Q: What chemical problem does this site pose for a binder?

A: The target is a type II toxin-antitoxin mRNA interferase toxin of the RelE/StbE family, from the Terrabacteria group. The face in question mixes phenylalanines and leucines with aspartates, and has arginines and lysines close by. A binder must cover greasy surface while matching charges of both signs. Everything here, structures and outcomes alike, is computed at the binding interface, not measured, so whether any design really binds is unknown.

Q: Here are the sequences. The binder is a nanobody, and both chains are numbered sequentially from their first residue.
Target: MPSYRSFVFTDTFLDSYTSRDFSAADRARFKRALRLLDEDERHPSLRLHQLQGPLAGVWSVSASDVLRITFERLDGGRKLLGVCSRHYDR
Starting nanobody: DVQLQASGGGSVQAGGSLRLSCVASQNISGFKYMGWYRQVPGSQRERVALIFGEFIFTAGSVEGRFTISRDNAKNSIYLQMNNLKPEDSAVYYCRASFRGSYWGQGTQVTVSS

Predicted structure:
Amino acid sequence: MPSYRSFVFTDTFLDSYTSRDFSAADRARFKRALRLLDEDERHPSLRLHQLQGPLAGVWSVSASDVLRITFERLDGGRKLLGVCSRHYDR
Amino acid sequence: DVQLQASGGGSVQAGGSLRLSCVASQNISGFKYMGWYRQVPGSQRERVALIFGEFIFTAGSVEGRFTISRDNAKNSIYLQMNNLKPEDSAVYYCRASFRGSYWGQGTQVTVSS
């Protein structure tokens, strides 16, 4: 069943997801991470955590060792998607 | 390059229905996402509905009334619009992302009270 109530998509998220810096395999990892996040945000592979400092209130999940998706929480349990990014610190 | 041809707009009274169609010039199964946007003159385009992998998003203002769908065999994306309201009047655009972001020509929807 499609989950149309779990996520709120933004232009920022869509632009980052479609960046030329990501391969088709990277985008598949982002989609899998979103599927897991929609099903169970506590899934261990997601490594869900809240960011700190100036980004307090922003949450991060892993799509791979280096790929991340951020989001903010909204009323009703919805998630406002932030950005897809790559982190070099591994 | 992807070309998108939107059609199906028109004039209806409040409470009526319309079905918008968007035909792509190539196989839509490879698209990163696809969706429908609308714009009232002087305003930014608003995302109305989106297909993103297995997820479907519908804007809160049209939830329960509009349904996005696709038919890969016809390379087509649809927006079924039910229980139309005057505030739904706008130019509707389909959008798709493949190697870049592509927009269809707009199709006018006018809903009179």
How does the parent sequence sit on the target?

A: Phe52, Phe55 and Phe57 in CDR2 cover target Phe9 and its neighbors, with Leu50 beside them on Phe9 and Leu14. Tyr33 in CDR1 packs on Leu14 and Thr18. Framework Arg47 pairs with Asp11, and Glu63 with Arg5. A variant that ranks higher becomes the next parent sequence; otherwise the parent stays.

Q: Take Phe52Trp with Ile56Tyr. Phe52 packs on target Phe9, Phe13, Leu14, Tyr17 and Leu34, while Ile56 only grazes Pro2, Ser3 and Tyr4.

A: This variant comes out behind in the prediction, and the parent stays. The model settles on no reliable placement, so new contacts can't be read. Trp52 is bulkier than phenylalanine and may fit this crowded spot poorly.

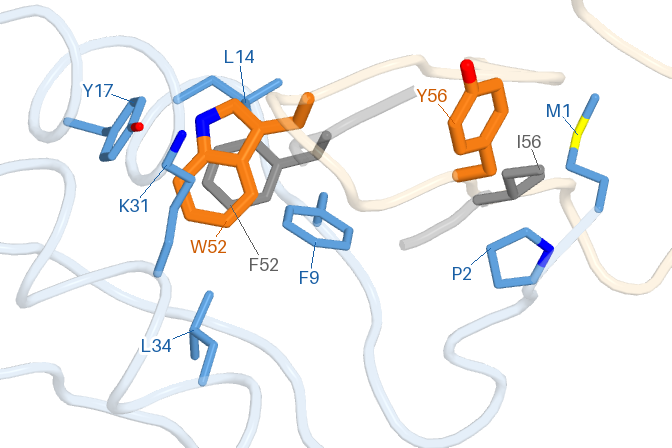
Phe52Trp and Ile56Tyr near target Phe9, Leu14 and Tyr17, with old side chains gray, new ones orange and the target's residues blue. Only one of the repeated predictions is pictured each time, with dashes for its possible hydrogen bonds; some don't hold up in repeat predictions, and the text doesn't count them.

Q: What about Gly53Gln and Arg95His? Gly53 has slight contact with target Lys31, and Arg95 in CDR3 lies at the edge of Asp11 and Asp15.

A: Predicted binding is weaker, so the parent is unchanged. Again no dependable pose emerges. One plausible factor is His95, which is usually less positively charged than arginine and so a weaker match for two aspartates.

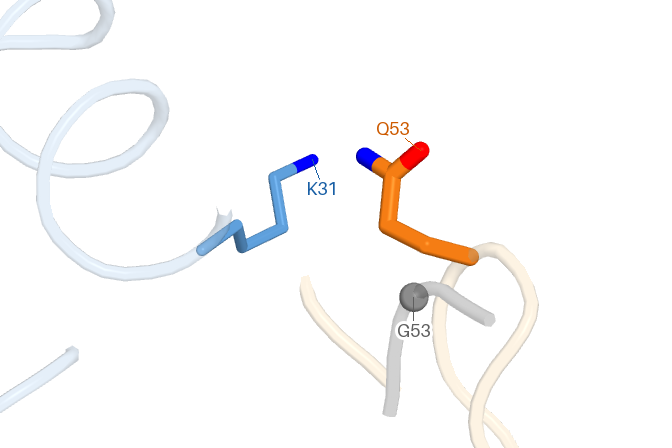
Gly53Gln near target Lys31, with the variant laid onto the earlier design's pose.

Q: Next, three mutations together: Phe52Leu, Phe55Asn and Arg95Lys. Phe55 packs on target Phe7, Phe9, Leu34, Arg35 and Asp38; Phe52 and Arg95 have the contacts already described.

A: The variant ranks lower and is not carried forward. Its interface is too uncertain to describe. Asn55 puts a polar side chain where phenylalanine met greasy ones, which may contribute, but the three effects can't be separated.

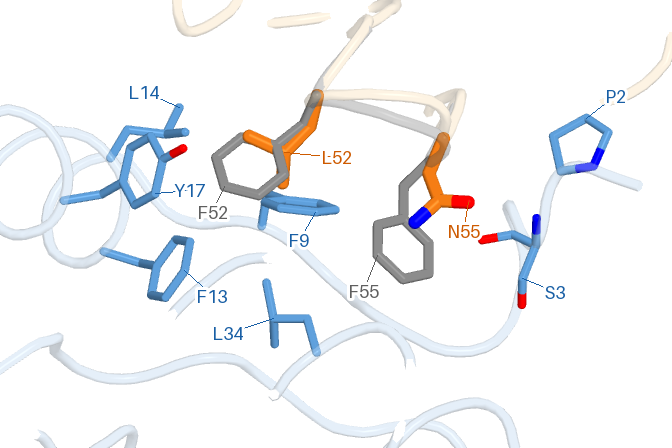
Phe52Leu and Phe55Asn near target Phe9, Phe13 and Leu34, with the variant laid onto the earlier design's pose.

Q: And Phe52Tyr with Phe57Ile? Phe57 packs on target Val8 and Phe9.

A: These mutations are expected to reduce affinity, and the parent holds. The new side chains have no trustworthy placement. Tyr52 brings a polar hydroxyl to a largely greasy spot and Ile57 gives up an aromatic ring; either could matter.

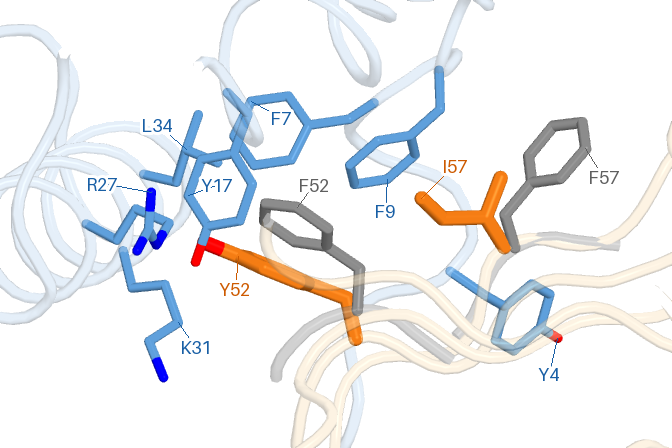
Phe52Tyr and Phe57Ile near target Phe9, Tyr17 and Leu34, with the variant laid onto the earlier design's pose.

Q: Consider Ile56Glu and Phe57Tyr, at the lightly touching Ile56 and at Phe57 on Val8 and Phe9.

A: In the prediction this one falls behind the parent, which remains in place. No firm contacts can be assigned. Tyr57 keeps the ring but adds a polar group beside Val8 and Phe9, a possible cost; the share due to Glu56 is unknown.

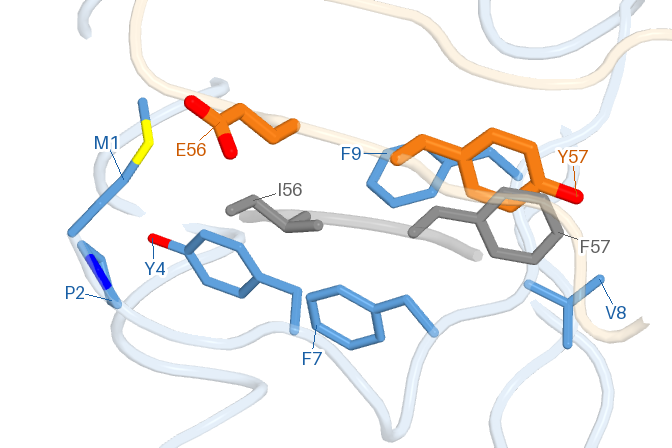
Ile56Glu and Phe57Tyr near target Pro2, Tyr4, Val8 and Phe9.

Q: Now Gly53Arg, Phe57Trp and Ser101Tyr. Gly53 barely meets Lys31, Phe57 packs on Val8 and Phe9, and Ser101 in CDR3 has no steady contact.

A: Predicted binding is far stronger, and this variant becomes the parent sequence. The pose shifts. Arg53 packs on target Tyr17, Thr18 and Arg27 and hydrogen-bonds to the backbone of Thr18, despite sitting near Arg27's like charge. Trp57 packs on Phe9. Tyr101 packs on Asp11 and hydrogen-bonds to Asp15, and Tyr33 gains a hydrogen bond to Asp11. Larger side chains that reach more of the target probably help, though no single mutation can take the credit.

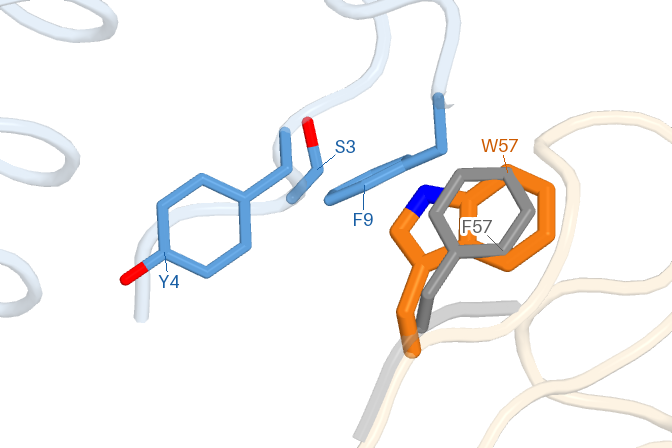
Phe57Trp near target Ser3, Tyr4 and Phe9, with the old binder laid onto the new pose.

Q: From this new parent, what do Leu50Tyr and Arg95His do? Leu50 packs on target Phe9 and Leu14, and Arg95 now forms a salt bridge with Asp11.

A: The variant ranks far lower and is dropped. The model gives no clear interface. His95 is a weaker charge partner for Asp11, and Tyr50 is larger and more polar than the leucine it replaces; both may contribute.

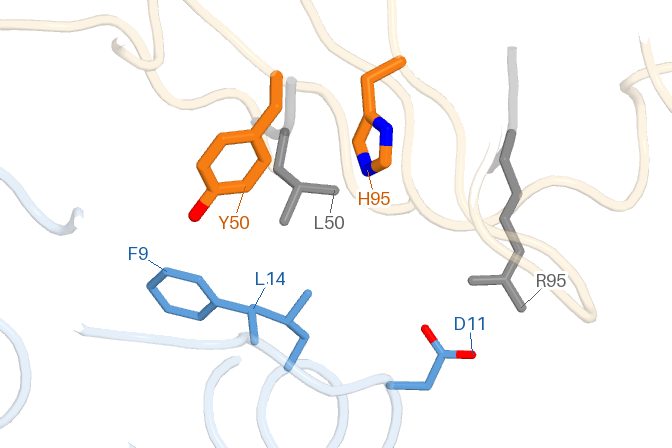
Leu50Tyr and Arg95His near target Phe9, Asp11 and Leu14.

Q: In CDR1, try Lys32Tyr with Tyr33Gln. Lys32 packs on target Thr18; Tyr33 hydrogen-bonds to Asp11 and packs on Leu14 and Asp15.

A: A large loss in predicted binding follows, and the parent stays. Where the new residues land is unclear. Gln33 can still hydrogen-bond but has no aromatic ring to lay against Leu14, which may be part of the reason.

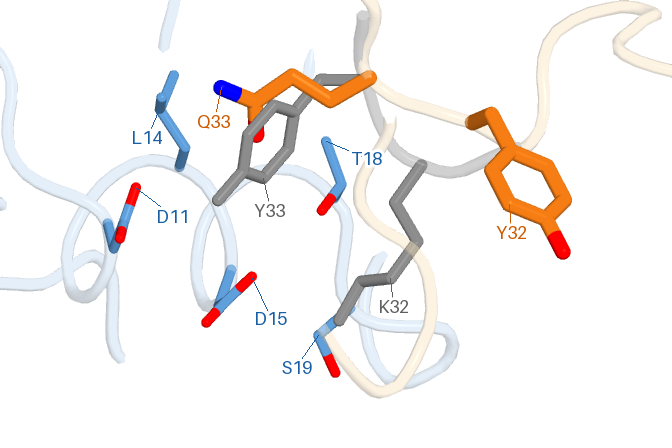
Lys32Tyr and Tyr33Gln near target Asp11, Leu14 and Thr18, with the variant laid onto the earlier design's pose.

Q: How about Tyr33Asn and Tyr101Leu? Tyr33 has the contacts just given; Tyr101 packs on Asp11 and hydrogen-bonds to Asp15.

A: It comes out far behind, leaving the parent untouched. No new contact is certain. Leu101 has no polar group in its side chain to bond with Asp15, and Asn33 is much smaller than tyrosine, so both sites plausibly lose something.

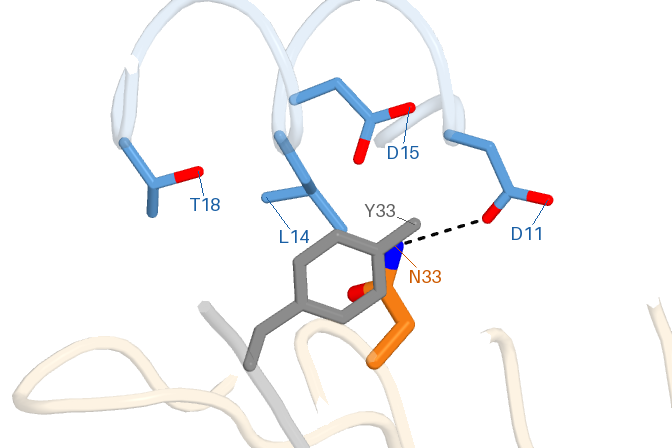
Tyr33Asn near target Asp11, Leu14 and Asp15.

Q: Then Arg53Pro and Phe55Met. Arg53 covers Tyr17, Thr18 and Arg27 and bonds to Thr18's backbone; Phe55 now packs on Tyr4 and Lys31.

A: The variant ranks lower, and the parent is kept. Here the contacts are readable: Pro53 has no steady one, while Met55 keeps Tyr4 and Lys31 and adds Tyr17. Tyr33 loses its hydrogen bond to Asp11. The likeliest cost is the missing arginine, since proline can't replace its hydrogen bond.

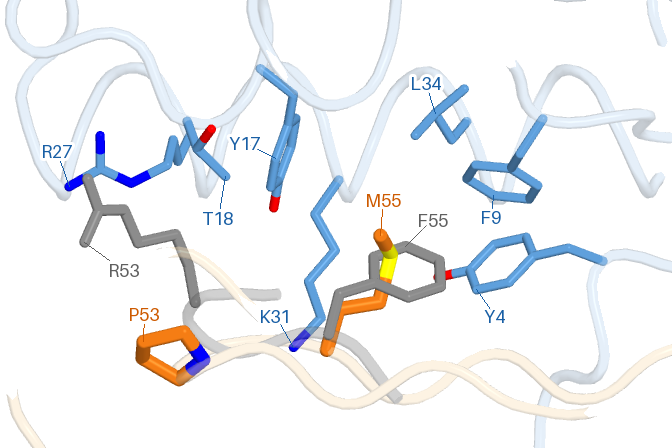
Arg53Pro and Phe55Met near target Tyr4, Tyr17, Thr18 and Lys31.

Q: Would Tyr33Gly and Phe52Lys do better? Tyr33 sits on Leu14 and Asp15 and bonds to Asp11; Phe52 packs on Phe9, Leu14 and Tyr17.

A: Affinity is expected to drop sharply, so the parent remains. The pose can't be trusted in detail. Gly33 removes the side chain altogether, and Lys52 sets a charge against mostly greasy neighbors; each is a plausible fault.

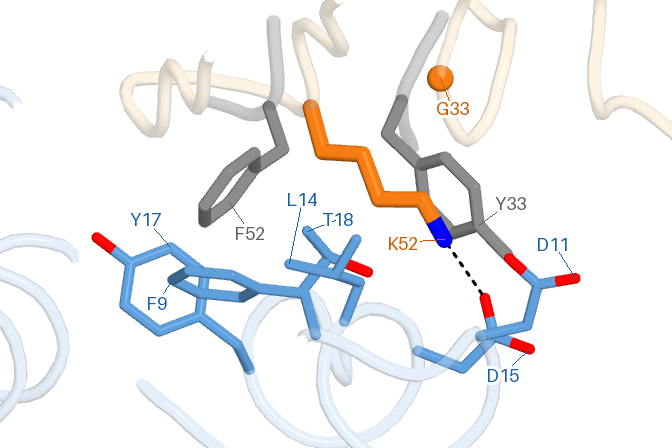
Tyr33Gly and Phe52Lys near target Phe9, Asp11, Leu14 and Tyr17.

Q: What if Arg53Gly is paired with Trp57Tyr? Arg53 holds its Thr18 and Arg27 contacts, and Trp57 packs on Phe9.

A: Predicted binding is much weaker, and the parent stands. The variant's interface is unresolved. Gly53 has no side chain to reach Tyr17 or Thr18, and Tyr57 offers a smaller ring than tryptophan, so lost contact is a reasonable inference.

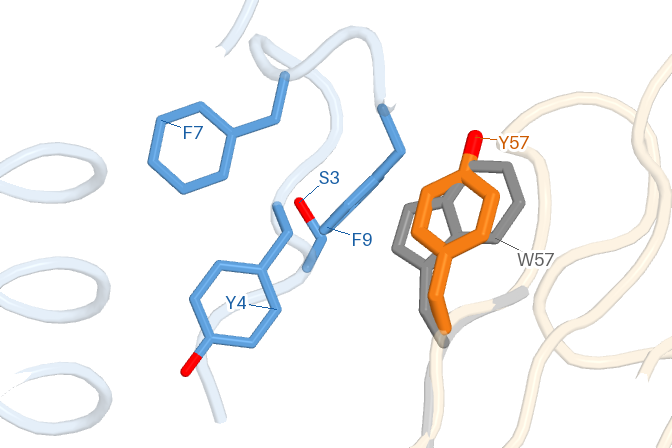
Trp57Tyr near target Tyr4, Phe7 and Phe9, with the variant laid onto the earlier design's pose.

Q: And Phe55Ile with Tyr101Asp? Phe55 packs on Tyr4 and Lys31; Tyr101 packs on Asp11 and bonds to Asp15.

A: The two come out about level, so the parent is retained. Ile55 keeps both contacts and adds Tyr17. Asp101 touches nothing steadily, and Tyr33 loses its bond to Asp11, yet Lys32 gains a salt bridge with Asp15. Gains and losses may simply offset each other.

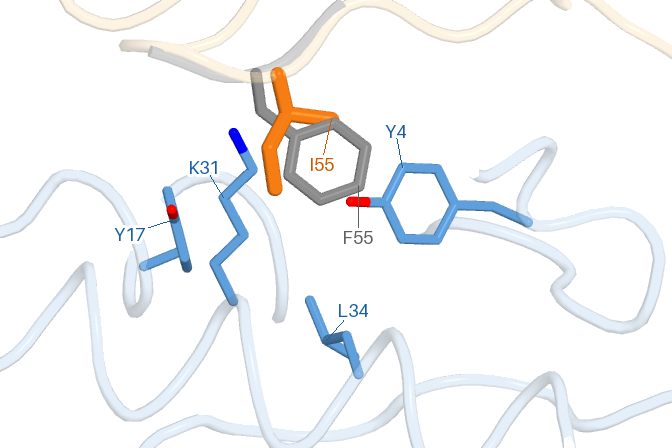
Phe55Ile near target Tyr4, Tyr17 and Lys31.

Q: Next, Tyr33Phe and Ser97Arg. Tyr33 bonds to Asp11 and packs on Leu14 and Asp15, while Ser97 in CDR3 just brushes Asp15.

A: This variant ranks far higher and becomes the parent sequence. Phe33 still packs on Leu14 but gives up the hydrogen bond to Asp11. Arg97 forms a salt bridge with Asp15, and so does Lys32. Added positive charge beside an aspartate is the likely gain, though the pair was not tested apart.

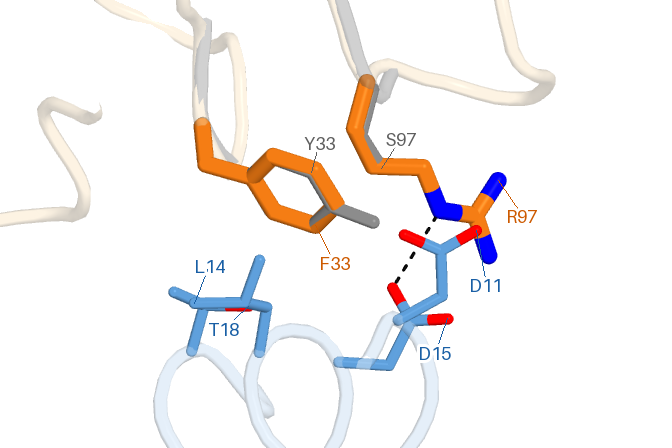
Tyr33Phe and Ser97Arg near target Asp11, Leu14 and Asp15.

Q: With that parent, consider Phe33Trp, Glu54Trp and Tyr101His. Phe33 packs on Leu14, Glu54 forms a salt bridge with Arg27, and Tyr101 contacts Asp11 and Asp15.

A: It falls far behind in the prediction and goes no further. No reliable contacts replace the old ones. Trp54 can't form a salt bridge with Arg27, which may explain part of the loss.

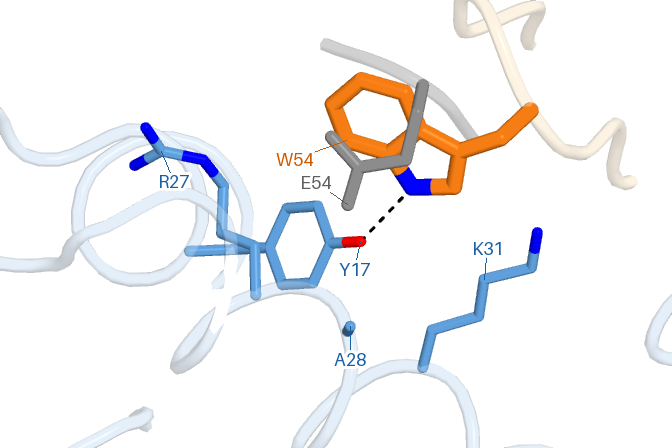
Glu54Trp near target Tyr17, Arg27 and Lys31.

Q: Finally, Phe52Ala with Phe55Ile. Phe52 packs on Phe9, Leu14 and Tyr17; Phe55 on Tyr4, Lys31 and Leu34.

A: The variant ranks higher, a plain gain, and is carried forward. Ala52 has only light contact with Leu14, Tyr17 and Thr18. Ile55 packs on Phe9, Tyr17 and Lys31, and Phe33 now also packs on Asp11 and Asp15. Arg47 loses packing on Phe9 and Thr10, and Arg53 its bond to Thr18's backbone. Such mixed contacts don't clearly explain the gain; smaller side chains may let the loops settle better.

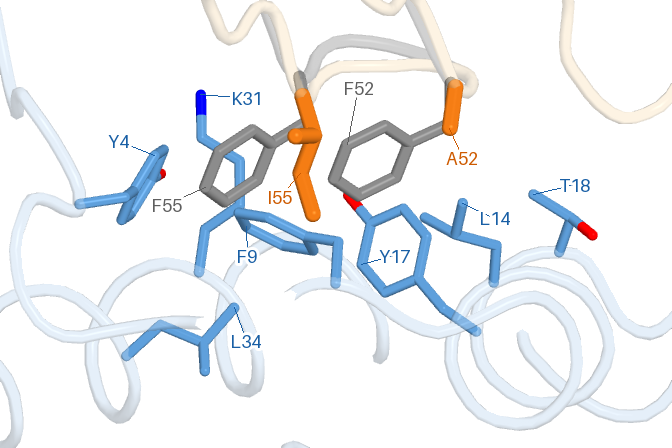
Phe52Ala and Phe55Ile near target Phe9, Leu14, Tyr17 and Lys31.

Q: Which design is best overall, then?

A: That last variant, predicted to bind far more strongly than the starting nanobody.
Best design: DVQLQASGGGSVQAGGSLRLSCVASQNISGFKFMGWYRQVPGSQRERVALIAREIIWTAGSVEGRFTISRDNAKNSIYLQMNNLKPEDSAVYYCRARFRGYYWGQGTQVTVSS

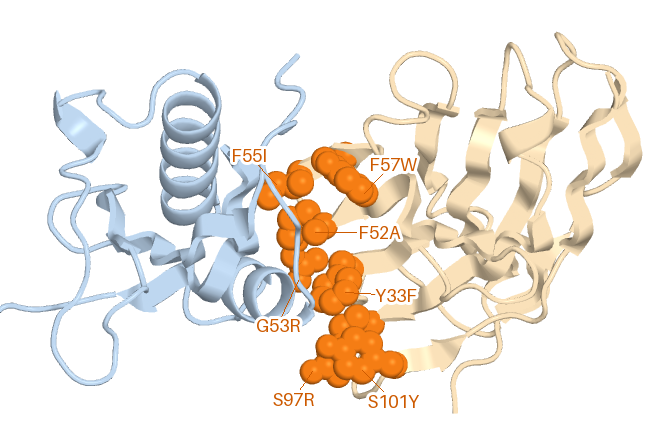
The whole final complex, with the target pale blue, the binder pale orange and the side chains that differ from the start as orange spheres.

Q: What does this target want from a binder?

A: The predictions favor positive charge facing Asp11 and Asp15. In the best design, Arg47 and Arg95 pair with Asp11, and Lys32 and Arg97 with Asp15. Replacing Arg95 with histidine or lysine never helped, though always alongside other mutations. Tyr101 adds a hydrogen bond to Asp15; leucine and histidine there came with large losses, aspartate with no real change.

The greasy part favors a fitted surface. Leu50 and Trp57 cover Phe9, and Phe33 covers Leu14. At position 33, glutamine, asparagine and glycine all sat in much weaker variants, and so did the larger tryptophan. At 57, isoleucine and tyrosine did no better. Position 52 needs no large side chain: alanine is in the best design, while tryptophan, tyrosine, leucine and lysine were all in losing variants. Isoleucine suits 55, where asparagine and methionine accompanied losses.

Near Arg27, Glu54 supplies the opposite charge. Arg53 is favored despite the like charge, perhaps because it also packs on Thr18; glutamine, proline and glycine there all ranked lower.

So keep the positive charges by the aspartates and Glu54 by Arg27, and avoid polar swaps on the greasy patch or bulk at position 52. Since mutations came in groups, treat each single-residue lesson as likely, not proven.